# Varying an antibody Fv against a Streptomyces DUF4232 domain-containing protein

Target sequence: MLSLAVLLGTVACGGHDSAANCGTSHLRWRLTRLTDKRPGAPAAMLTARNTGSQACALDGVPELDAQVGKAQGTTSKPKKGKAHRVVLDSGRTIDFPVFYDPHLAPDGYCFITADLDPSLYVTPPHPARHDYGASTQLTDAKGHHLKAQICEDTIQIGPPQPR

Starting Fv, numbered sequentially along each chain: VH: EVQLQQSGPDLVKPGASVKISCKTSGYNLTDYWTHWVKQSHGKSLEWIGGILPEYDYKSYNQKFKDKATMTVDKSSSTGYMELRSLTSEDSAVYYCTRTWLNRYSDNGKEYWGQGTLVTVSS VL: DIQMTQTTSSLSASLGDRVTITCSASQGVKIRLNWYQQKPDGTVKLLIYYVIFLQSGVPSRFSGSGSGTDYSLTISNLEPEDIATYYCQQGKTRPLTFGGGTKLEIK

Modelled complex:
Amino acid sequence: MLSLAVLLGTVACGGHDSAANCGTSHLRWRLTRLTDKRPGAPAAMLTARNTGSQACALDGVPELDAQVGKAQGTTSKPKKGKAHRVVLDSGRTIDFPVFYDPHLAPDGYCFITADLDPSLYVTPPHPARHDYGASTQLTDAKGHHLKAQICEDTIQIGPPQPR
Amino acid sequence: EVQLQQSGPDLVKPGASVKISCKTSGYNLTDYWTHWVKQSHGKSLEWIGGILPEYDYKSYNQKFKDKATMTVDKSSSTGYMELRSLTSEDSAVYYCTRTWLNRYSDNGKEYWGQGTLVTVSS
Amino acid sequence: DIQMTQTTSSLSASLGDRVTITCSASQGVKIRLNWYQQKPDGTVKLLIYYVIFLQSGVPSRFSGSGSGTDYSLTISNLEPEDIATYYCQQGKTRPLTFGGGTKLEIK
């Protein structure tokens, strides 16, 4: 149902229920190492910022892809828990916990993210056609690029964290 | 110039093993993934697995985990793939290939060996 | 495993033609879709990586397109050296898998 305010072009009349899904061109991602080493704690936090002028929706968790060369990669799975639809206002941020196993198994492999070579990509949930995501790199709290060891197909992304 | 030169054709009996070599030149074998690919006569390509010597990484297609073993001899710049317990279904051409480490490398060319025919026959 | 399907196994065309070879995946593969050429002598080379990018040395008459589960390779101005079998390949999820191939013949 289209409101009269949409005909007049005001964003306020569209409300949160009508917000379009966030696209890569209007998001900036940051992946920050977490230092909590307790069992079950997330390894990193993935932060999205809405850099567009309009509110947009995130319905579910993003996908994080680690890749090694042209022919090989691994894609995150949602961790258990319901990720409710969230409308992200212009300029605002939202955080998603990221989990992965850094432990190399016998006859196994890991992806090691490189300082100078983007090997991590993030795609918002429900991406538009031809939205292939954006590169990101793991950083510390000061923004220094870090290497991450991500072994096998172990990446999971949990529901957004409360601030 | 980058080259991957594979060993010549092998005729082998069922139940035996064969070890295919992939001698490399023009680059440092330890810095790149080497993949192995199977192609049965008249059929498509099947990925067997890959090895990255720098970190001692291996990644196998589960279908081939009990059939194939990949190794590298760094001193001779040669990769190897051993196929064991051969049956007629293992008769195929086998390729080694070098892929690049990342998506954005300006030198991200992929190179393939010429193929090695393995024929399993009684 | 992600199944890659090329429903056209063989295709004949004339020199100078524009041909399109299609490929579908059993689930979305995003940008992780590549195209390979295998000449009759068995020589294999990468043509296109990540859906649209030409490998160095590949003529510009080759192009790729697609998203989600449906992808295509287009060859414009077909030349004699384009006689080959063309395979799509996905790299999103292990095991890496190839389509069944489309053999291109020039009549």

All structures and effects on binding described here are computed predictions, not measurements.

## Light-chain Gln55 to Glu and Lys92 to Arg

Light-chain Gln55, in CDR-L2, has no lasting contact with the target, while Lys92, in CDR-L3, only grazes target Gly73 and Thr75. With Glu and Arg in their places, computed binding goes up, and both changes are kept.

Glu55 forms a salt bridge with target Lys70. Arg92 forms one with target Glu63, and also rests against and hydrogen-bonds to Thr75. Pairing opposite charges probably helps, though either change could account for the gain.

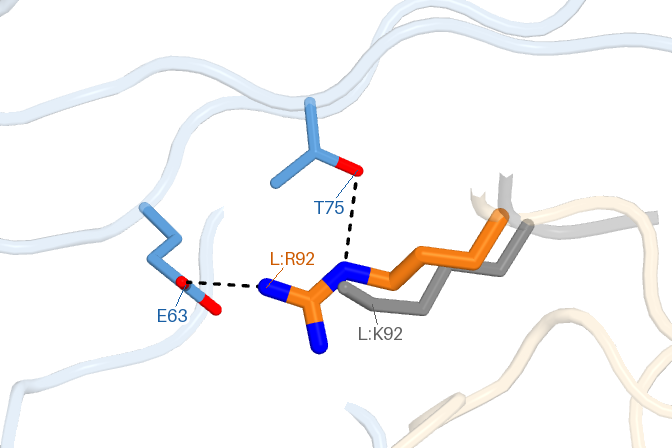
Light-chain Lys92 to Arg beside target Glu63 and Thr75, with the old side chain gray, the new one orange and target residues blue. Only one of the repeated predictions is pictured each time, with dashes for its possible hydrogen bonds; the text goes by what most predictions agree on, which may be fewer bonds.

## Heavy-chain Tyr57 to Ile and Asn102 to Trp

Heavy-chain Tyr57, in CDR-H2, lies against target Leu104, Tyr109 and Cys110. Asn102, in CDR-H3, brushes target Leu116 and Ser119. The variant ranks lower than the best design so far and is dropped.

Its placement on the target is too uncertain to read contacts from. Branched, nonpolar Ile may suit the first site poorly, or Trp may crowd the second.

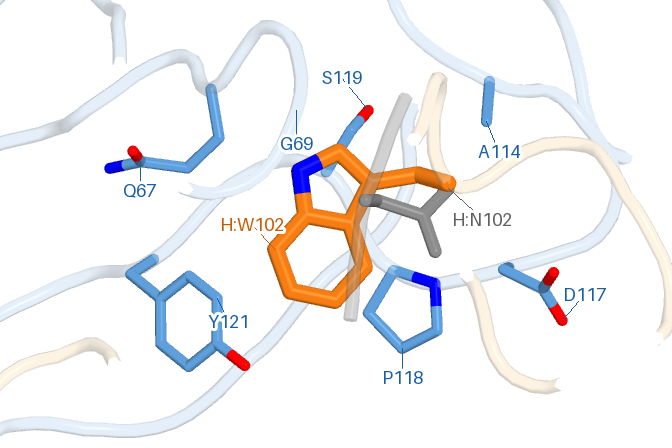
Heavy-chain Asn102 to Trp, with target residues including Gly69, Asp117, Pro118 and Ser119.

## Heavy-chain Thr99 to Val and Trp100 to Ser

In CDR-H3, heavy-chain Thr99 lightly touches target Lys70 and Ala71, and Trp100 leans on Gly69 and Lys70. Changing both is predicted to stabilize the complex, and the pair carries forward.

Val99 only skims Lys70, but Ser100 makes a backbone-to-backbone hydrogen bond with target Gly69, and the backbone of heavy-chain Arg103 now bonds to target Asp117. Shedding the large indole ring may let the two loops approach closely enough for their main chains to pair, although Val's share is unknown.

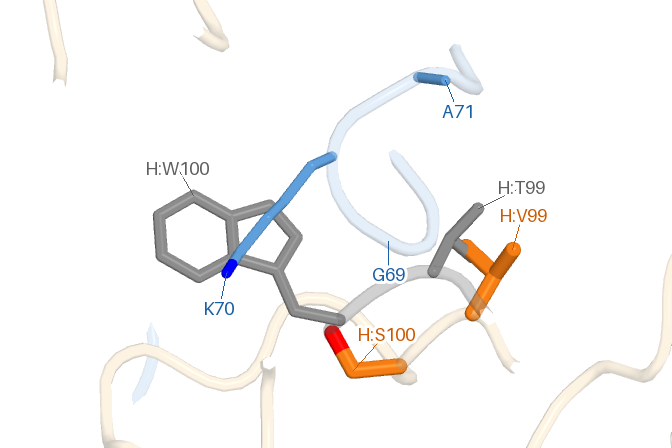
Heavy-chain Trp100 to Ser and Thr99 to Val, with target Gly69, Lys70 and Ala71.

## Heavy-chain Ser59 to Tyr

Heavy-chain Ser59, in CDR-H2, sits against target Tyr109. With Tyr there, computed binding is essentially unchanged, so Ser stays.

The ring reaches target Gln72 as well as Tyr109, and heavy-chain Val99 settles against target Ala71. There seems to be room for an aromatic side chain here, but added contact need not bring a gain.

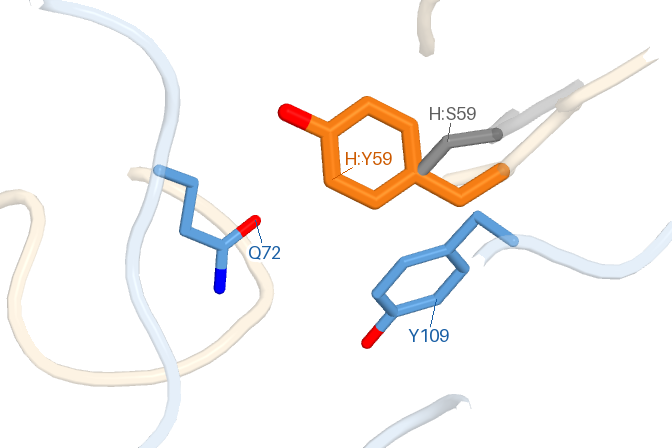
Heavy-chain Ser59 to Tyr, with target Gln72 and Tyr109.

## Heavy-chain Tyr55 to Trp and light-chain Gln89 to Val

Heavy-chain Tyr55, in CDR-H2, rests on target Ile112, and light-chain Gln89, in CDR-L3, just reaches target Ala71. This variant is inferior by the score and is set aside.

Trp55 retains Ile112 and adds target Lys147, while Val89 has no consistent contact. Heavy-chain Tyr57 loses a hydrogen bond to target Gln149, and light-chain Arg92 no longer lies against Thr75. The larger ring may shift the fit. Alternatively, since light-chain position 89 usually faces the heavy chain, Val may disturb how the antibody's domains meet.

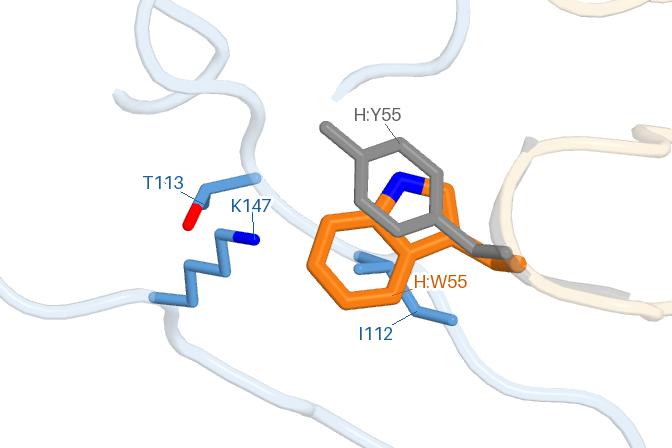
Heavy-chain Tyr55 to Trp near target Ile112, Thr113 and Lys147, with the old binder laid onto the new pose.

## Heavy-chain Trp33 to Phe

Heavy-chain Trp33, in CDR-H1, makes only glancing contact with target Val68, Gln72, Tyr109 and Cys110. With Phe, computed binding goes down sharply, and Trp is retained.

No reliable arrangement of the complex emerges. Because this change comes alone, the loss belongs to it. The broad indole may fill a space between two target loops, or support neighboring antibody loops, in a way the smaller ring cannot. Light contacts do not make a residue dispensable.

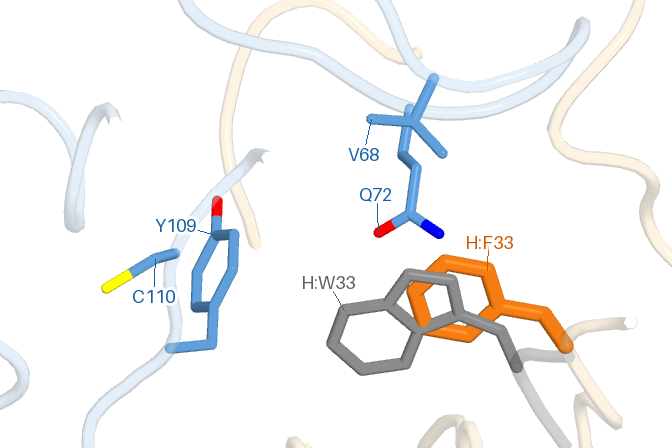
Heavy-chain Trp33 to Phe, with target Val68, Gln72, Tyr109 and Cys110.

## Heavy-chain Leu101 to Pro

Heavy-chain Leu101, in CDR-H3, presses against target Val68. The Pro variant is superior by the score and becomes the best design so far.

Pro101 only brushes target Val68 and Gly69. Heavy-chain Val99 gains contact with target Ala71, but hydrogen bonds from heavy-chain Tyr57 to Gln149 and light-chain Arg94 to Tyr109 disappear, as does light-chain Ile31's contact with Tyr121. These contacts do not explain the gain. Proline restricts backbone rotation, so it may hold CDR-H3 in a suitable shape.

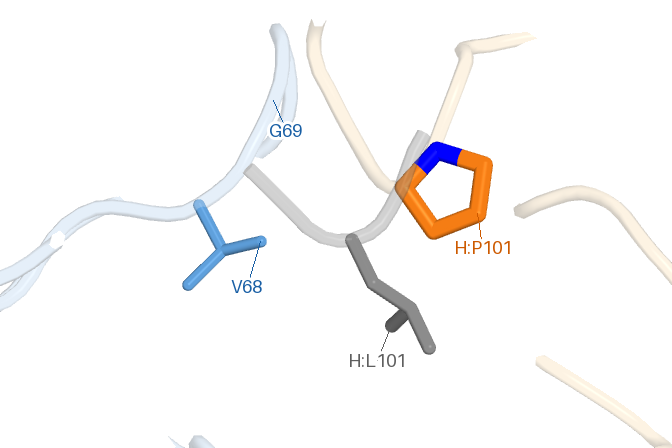
Heavy-chain Leu101 to Pro, with target Val68 and Gly69.

## Heavy-chain Ser59 to Thr and Val99 to Ser

Heavy-chain Ser59 now hydrogen-bonds to target Gln72 while touching Tyr109, and Val99 nestles against target Lys70 and Ala71. The two changes are predicted to destabilize the complex, and neither is kept.

Thr59 holds on to Tyr109 but loses the hydrogen bond, and Ser99 scarcely reaches Ala71. Despite some new contacts from the light chain, heavy-chain Ser100 loses a backbone bond to target Lys70, and Trp33 leaves Ala71. Since position 59 tolerated Tyr, losing Val's nonpolar surface is a plausible cause, though Thr may contribute.

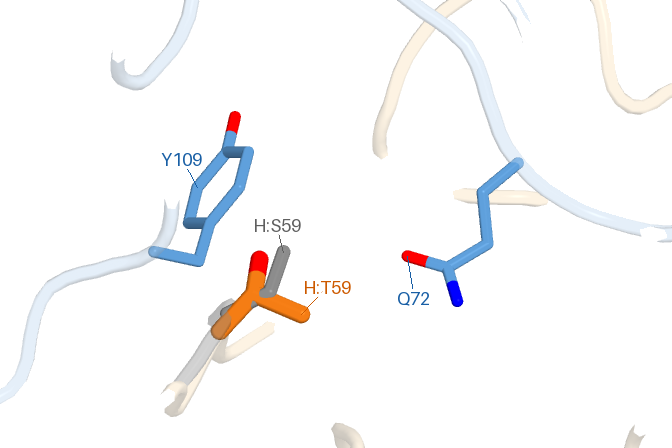
Heavy-chain Ser59 to Thr, with target Gln72 and Tyr109.

## Light-chain Arg32 to Tyr and Gly91 to Ser

Light-chain Arg32, in CDR-L1, lies along target Gln67 and hydrogen-bonds to it. Gly91, in CDR-L3, pairs its backbone with that of target Gly73. The variant ranks lower, so both changes are discarded.

Tyr32 contacts target Asp65 and Gln67 and hydrogen-bonds to Asp65. Ser91 loses the backbone bond and only skims the target from Lys70 to Gly73. Next door, light-chain Arg92 gives up a salt bridge with Asp65 and its seat against Thr75. Even a small side chain at 91 may obstruct close approach, or Tyr's hydroxyl may compete with Arg92 for Asp65.

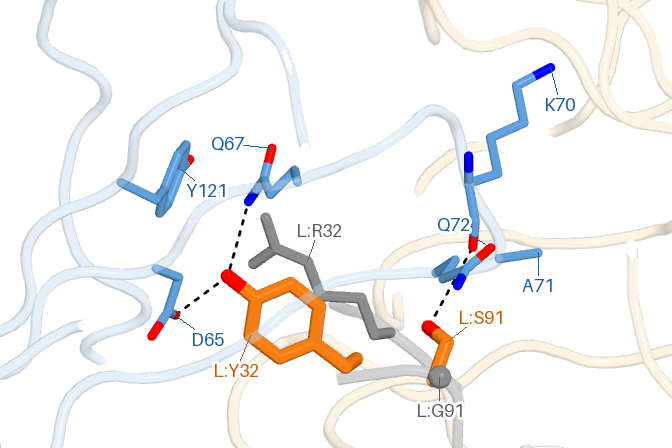
Light-chain Arg32 to Tyr and Gly91 to Ser, with target residues including Asp65, Gln67, Ala71 and Gln72.

## Heavy-chain Arg103 to Leu and light-chain Arg32 to Phe

Heavy-chain Arg103, in CDR-H3, loosely touches target Gly69, Asp117 and Tyr121, while light-chain Arg32 still bonds to Gln67. Replacing both makes computed binding go up, and the changes are adopted.

Leu103 fits against target Gly69 and Lys70, and Phe32 spreads across Asp65, Gln67 and Tyr121. Light-chain Ile31 regains Tyr121, and the backbone of light-chain Gly91 bonds to Gln67. Nonpolar side chains may cover these surfaces better than flexible, charged ones, though the credit cannot be divided. A ring is evidently acceptable at 32, which suggests that the previous variant suffered from Ser91 or the Tyr hydroxyl.

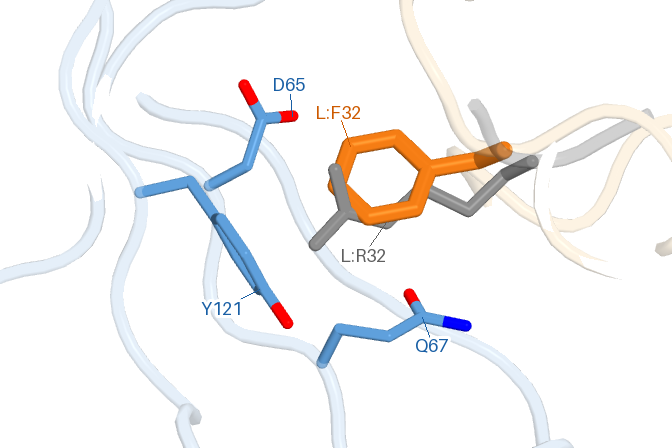
Light-chain Arg32 to Phe, with target Asp65, Gln67 and Tyr121.

## Heavy-chain Asn28 to Thr and Asn102 to Lys

Heavy-chain Asn28, in CDR-H1, makes no regular target contact, and Asn102 now grazes target Gly69 and Asp117. The variant is about level by the score and is not taken forward.

Thr28 stays clear of the target, and Lys102 grazes the same residues without forming a salt bridge to Asp117. One does appear between light-chain Asp70 and target Arg129, to no evident benefit. Both changed positions seem peripheral.

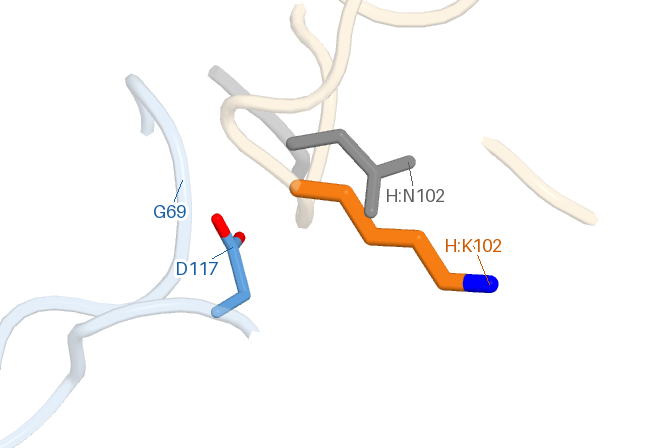
Heavy-chain Asn102 to Lys, with target Gly69 and Asp117.

## Heavy-chain Glu54 to Leu

Heavy-chain Glu54 lies in CDR-H2 but does not engage the target. Leu is predicted to leave the stability of the complex much as it was, and Glu remains.

Leu54 finds no partner either, although heavy-chain Leu103 picks up target Asp117. Swapping charge for hydrophobicity probably matters little this far from the target's surface.

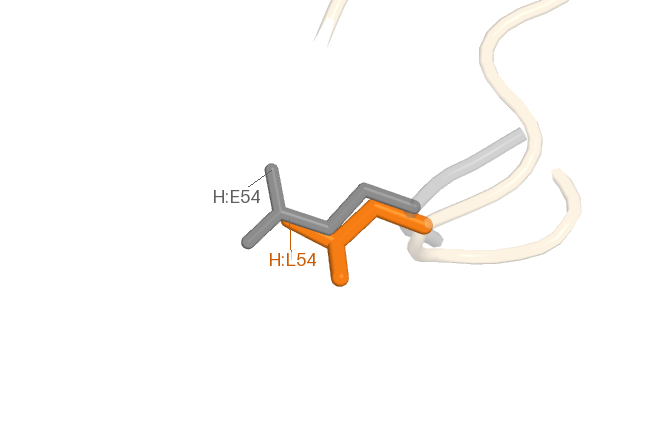
Heavy-chain Glu54 to Leu, with no target residue near enough to draw.

## Heavy-chain Ser100 to Thr and Leu103 to Asn

Heavy-chain Ser100 shares a backbone hydrogen bond with target Lys70, and Leu103 covers target Gly69 and Lys70. This variant ranks far lower and is dropped.

Thr100 touches Lys70 but loses the backbone bond. Asn103 makes only faint contacts with target Gly69, Lys70, Asp117, Pro118 and Tyr121, and light-chain Leu46 comes away from Lys70. Thr's extra methyl group may hinder main-chain pairing, while polar Asn may be a poor substitute for Leu. Either could loosen the hold around Lys70.

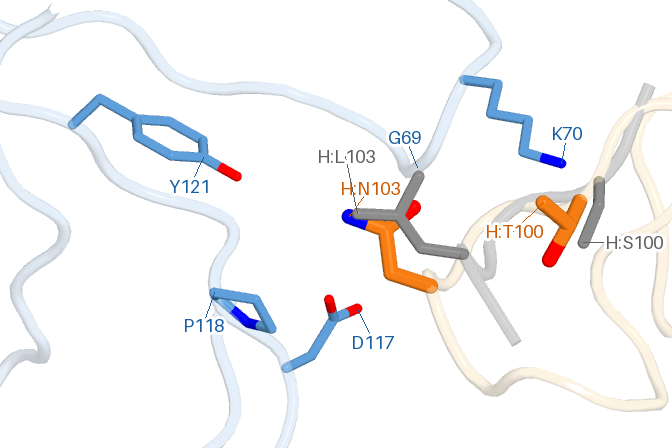
Heavy-chain Leu103 to Asn and Ser100 to Thr, with target Gly69, Lys70, Asp117, Pro118 and Tyr121.

## Heavy-chain Ser100 to Arg and Gly108 to Glu

Heavy-chain Ser100 and Gly108, both in CDR-H3, hydrogen-bond to target Lys70 through their backbones. Changing them together is predicted to destabilize the complex, so the best design so far stands.

Arg100 merely brushes target Gly69 and Lys70, and Glu108 has no persistent contact. Heavy-chain Val99 loses Lys70 and Leu103 loses Gly69. Heavy-chain Glu110 gains a salt bridge with Lys70, apparently without making up the difference. The loop probably needs small residues to wrap this lysine, consistent with the Trp and Thr results at 100.

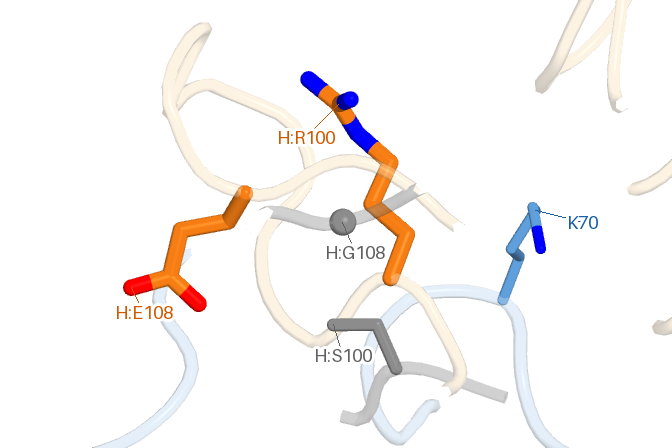
Heavy-chain Ser100 to Arg and Gly108 to Glu, with target Lys70.

## Heavy-chain Tyr57 to Gln and light-chain Val51 to Leu

Heavy-chain Tyr57 still lies against target Leu104, Tyr109 and Cys110, and light-chain Val51, in CDR-L2, just touches target Tyr132. The variant is superior by the score, and both changes are kept.

Gln57 preserves contact with Leu104 and Tyr109 and hydrogen-bonds to the backbone of Cys110, something the Ile side chain tried earlier could not do. Longer Leu51 sits firmly against Tyr132. Nearby, light-chain Lys30 gains Tyr132 and Ser67 bonds to target Arg129, while Gly66 loses a bond to Tyr132. Either site could supply the improvement.

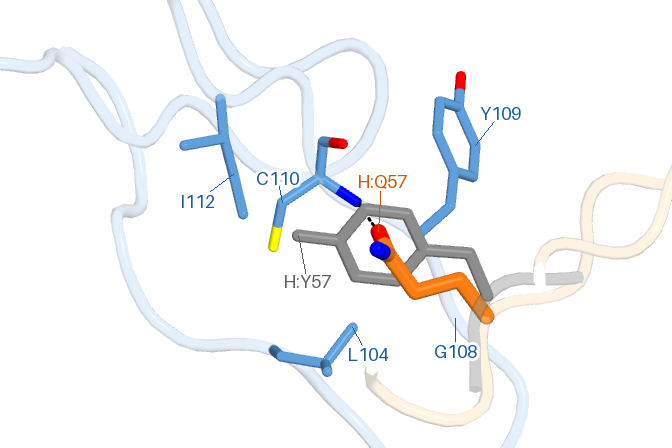
Heavy-chain Tyr57 to Gln, with target Leu104, Gly108, Tyr109, Cys110 and Ile112.

## Heavy-chain His35 to Trp

Heavy-chain His35, in CDR-H1, rests against target Ala71 and hydrogen-bonds to Gln72. With Trp, computed binding holds roughly steady, and His stays.

Trp35 reproduces both interactions. Each side chain offers a flat ring and an NH donor, which may be why they serve equally well.

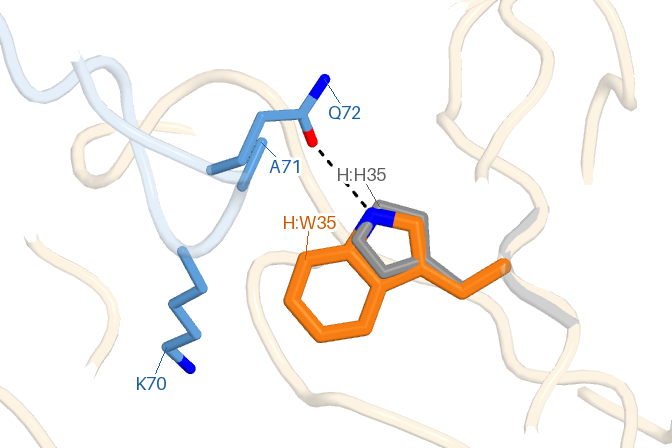
Heavy-chain His35 to Trp, with target Lys70, Ala71 and Gln72.

## The final design

The overall best is the variant that introduced heavy-chain Gln57 and light-chain Leu51. It also carries heavy-chain Val99, Ser100, Pro101 and Leu103, and light-chain Phe32, Glu55 and Arg92. It ranks far higher than the start, and its interface is predicted with confidence.

Final sequence: VH: EVQLQQSGPDLVKPGASVKISCKTSGYNLTDYWTHWVKQSHGKSLEWIGGILPEYDQKSYNQKFKDKATMTVDKSSSTGYMELRSLTSEDSAVYYCTRVSPNLYSDNGKEYWGQGTLVTVSS VL: DIQMTQTTSSLSASLGDRVTITCSASQGVKIFLNWYQQKPDGTVKLLIYYLIFLESGVPSRFSGSGSGTDYSLTISNLEPEDIATYYCQQGRTRPLTFGGGTKLEIK

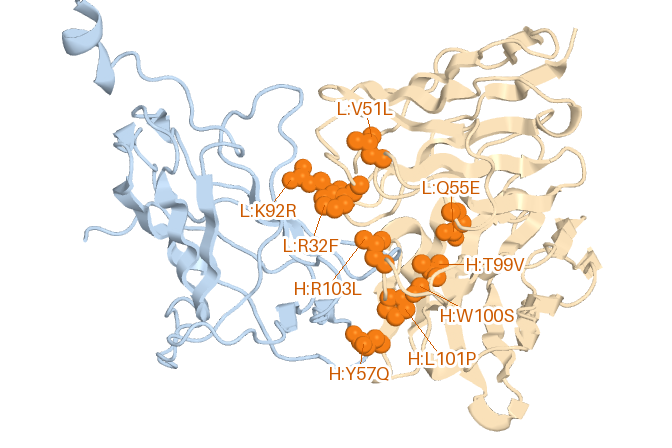
The whole final complex, with the target pale blue, the binder pale orange and side chains that differ from the start as orange spheres.

## What this target wants from a binder

The predictions favor a close fit around the target loop from Gln67 to Thr75, especially Lys70. On the heavy chain, that means nonpolar Val99 and Leu103, small Ser100 and Gly108, and Pro101, with the backbone supplying hydrogen bonds. Light-chain Leu46 and Tyr49 flank Lys70, Glu55 meets its charge, and Gly91 pairs with target Gly73. Heavy-chain Trp33 lies against target Ala71 and Tyr109, while position 35 accepts His or Trp.

Around this core, the modelled interface pairs light-chain Lys30 and Arg92 with target Glu63 and Asp65, light-chain Arg94 with Asp153, and heavy-chain Lys58 with Asp107. Target Tyr121 and Tyr132 take nonpolar partners in light-chain Ile31, Phe32 and Leu51, and the backbone of target Cys110 suits a polar partner such as heavy-chain Gln57.

The clearest predicted warning is against shrinking heavy-chain Trp33 to Phe. Paired changes argue more tentatively against enlarging heavy-chain Ser100, Gly108 or light-chain Gly91, and against small polar residues at heavy-chain 99 or 103. The changes tried at heavy-chain 28 and 54, away from the target, offer no computed gain.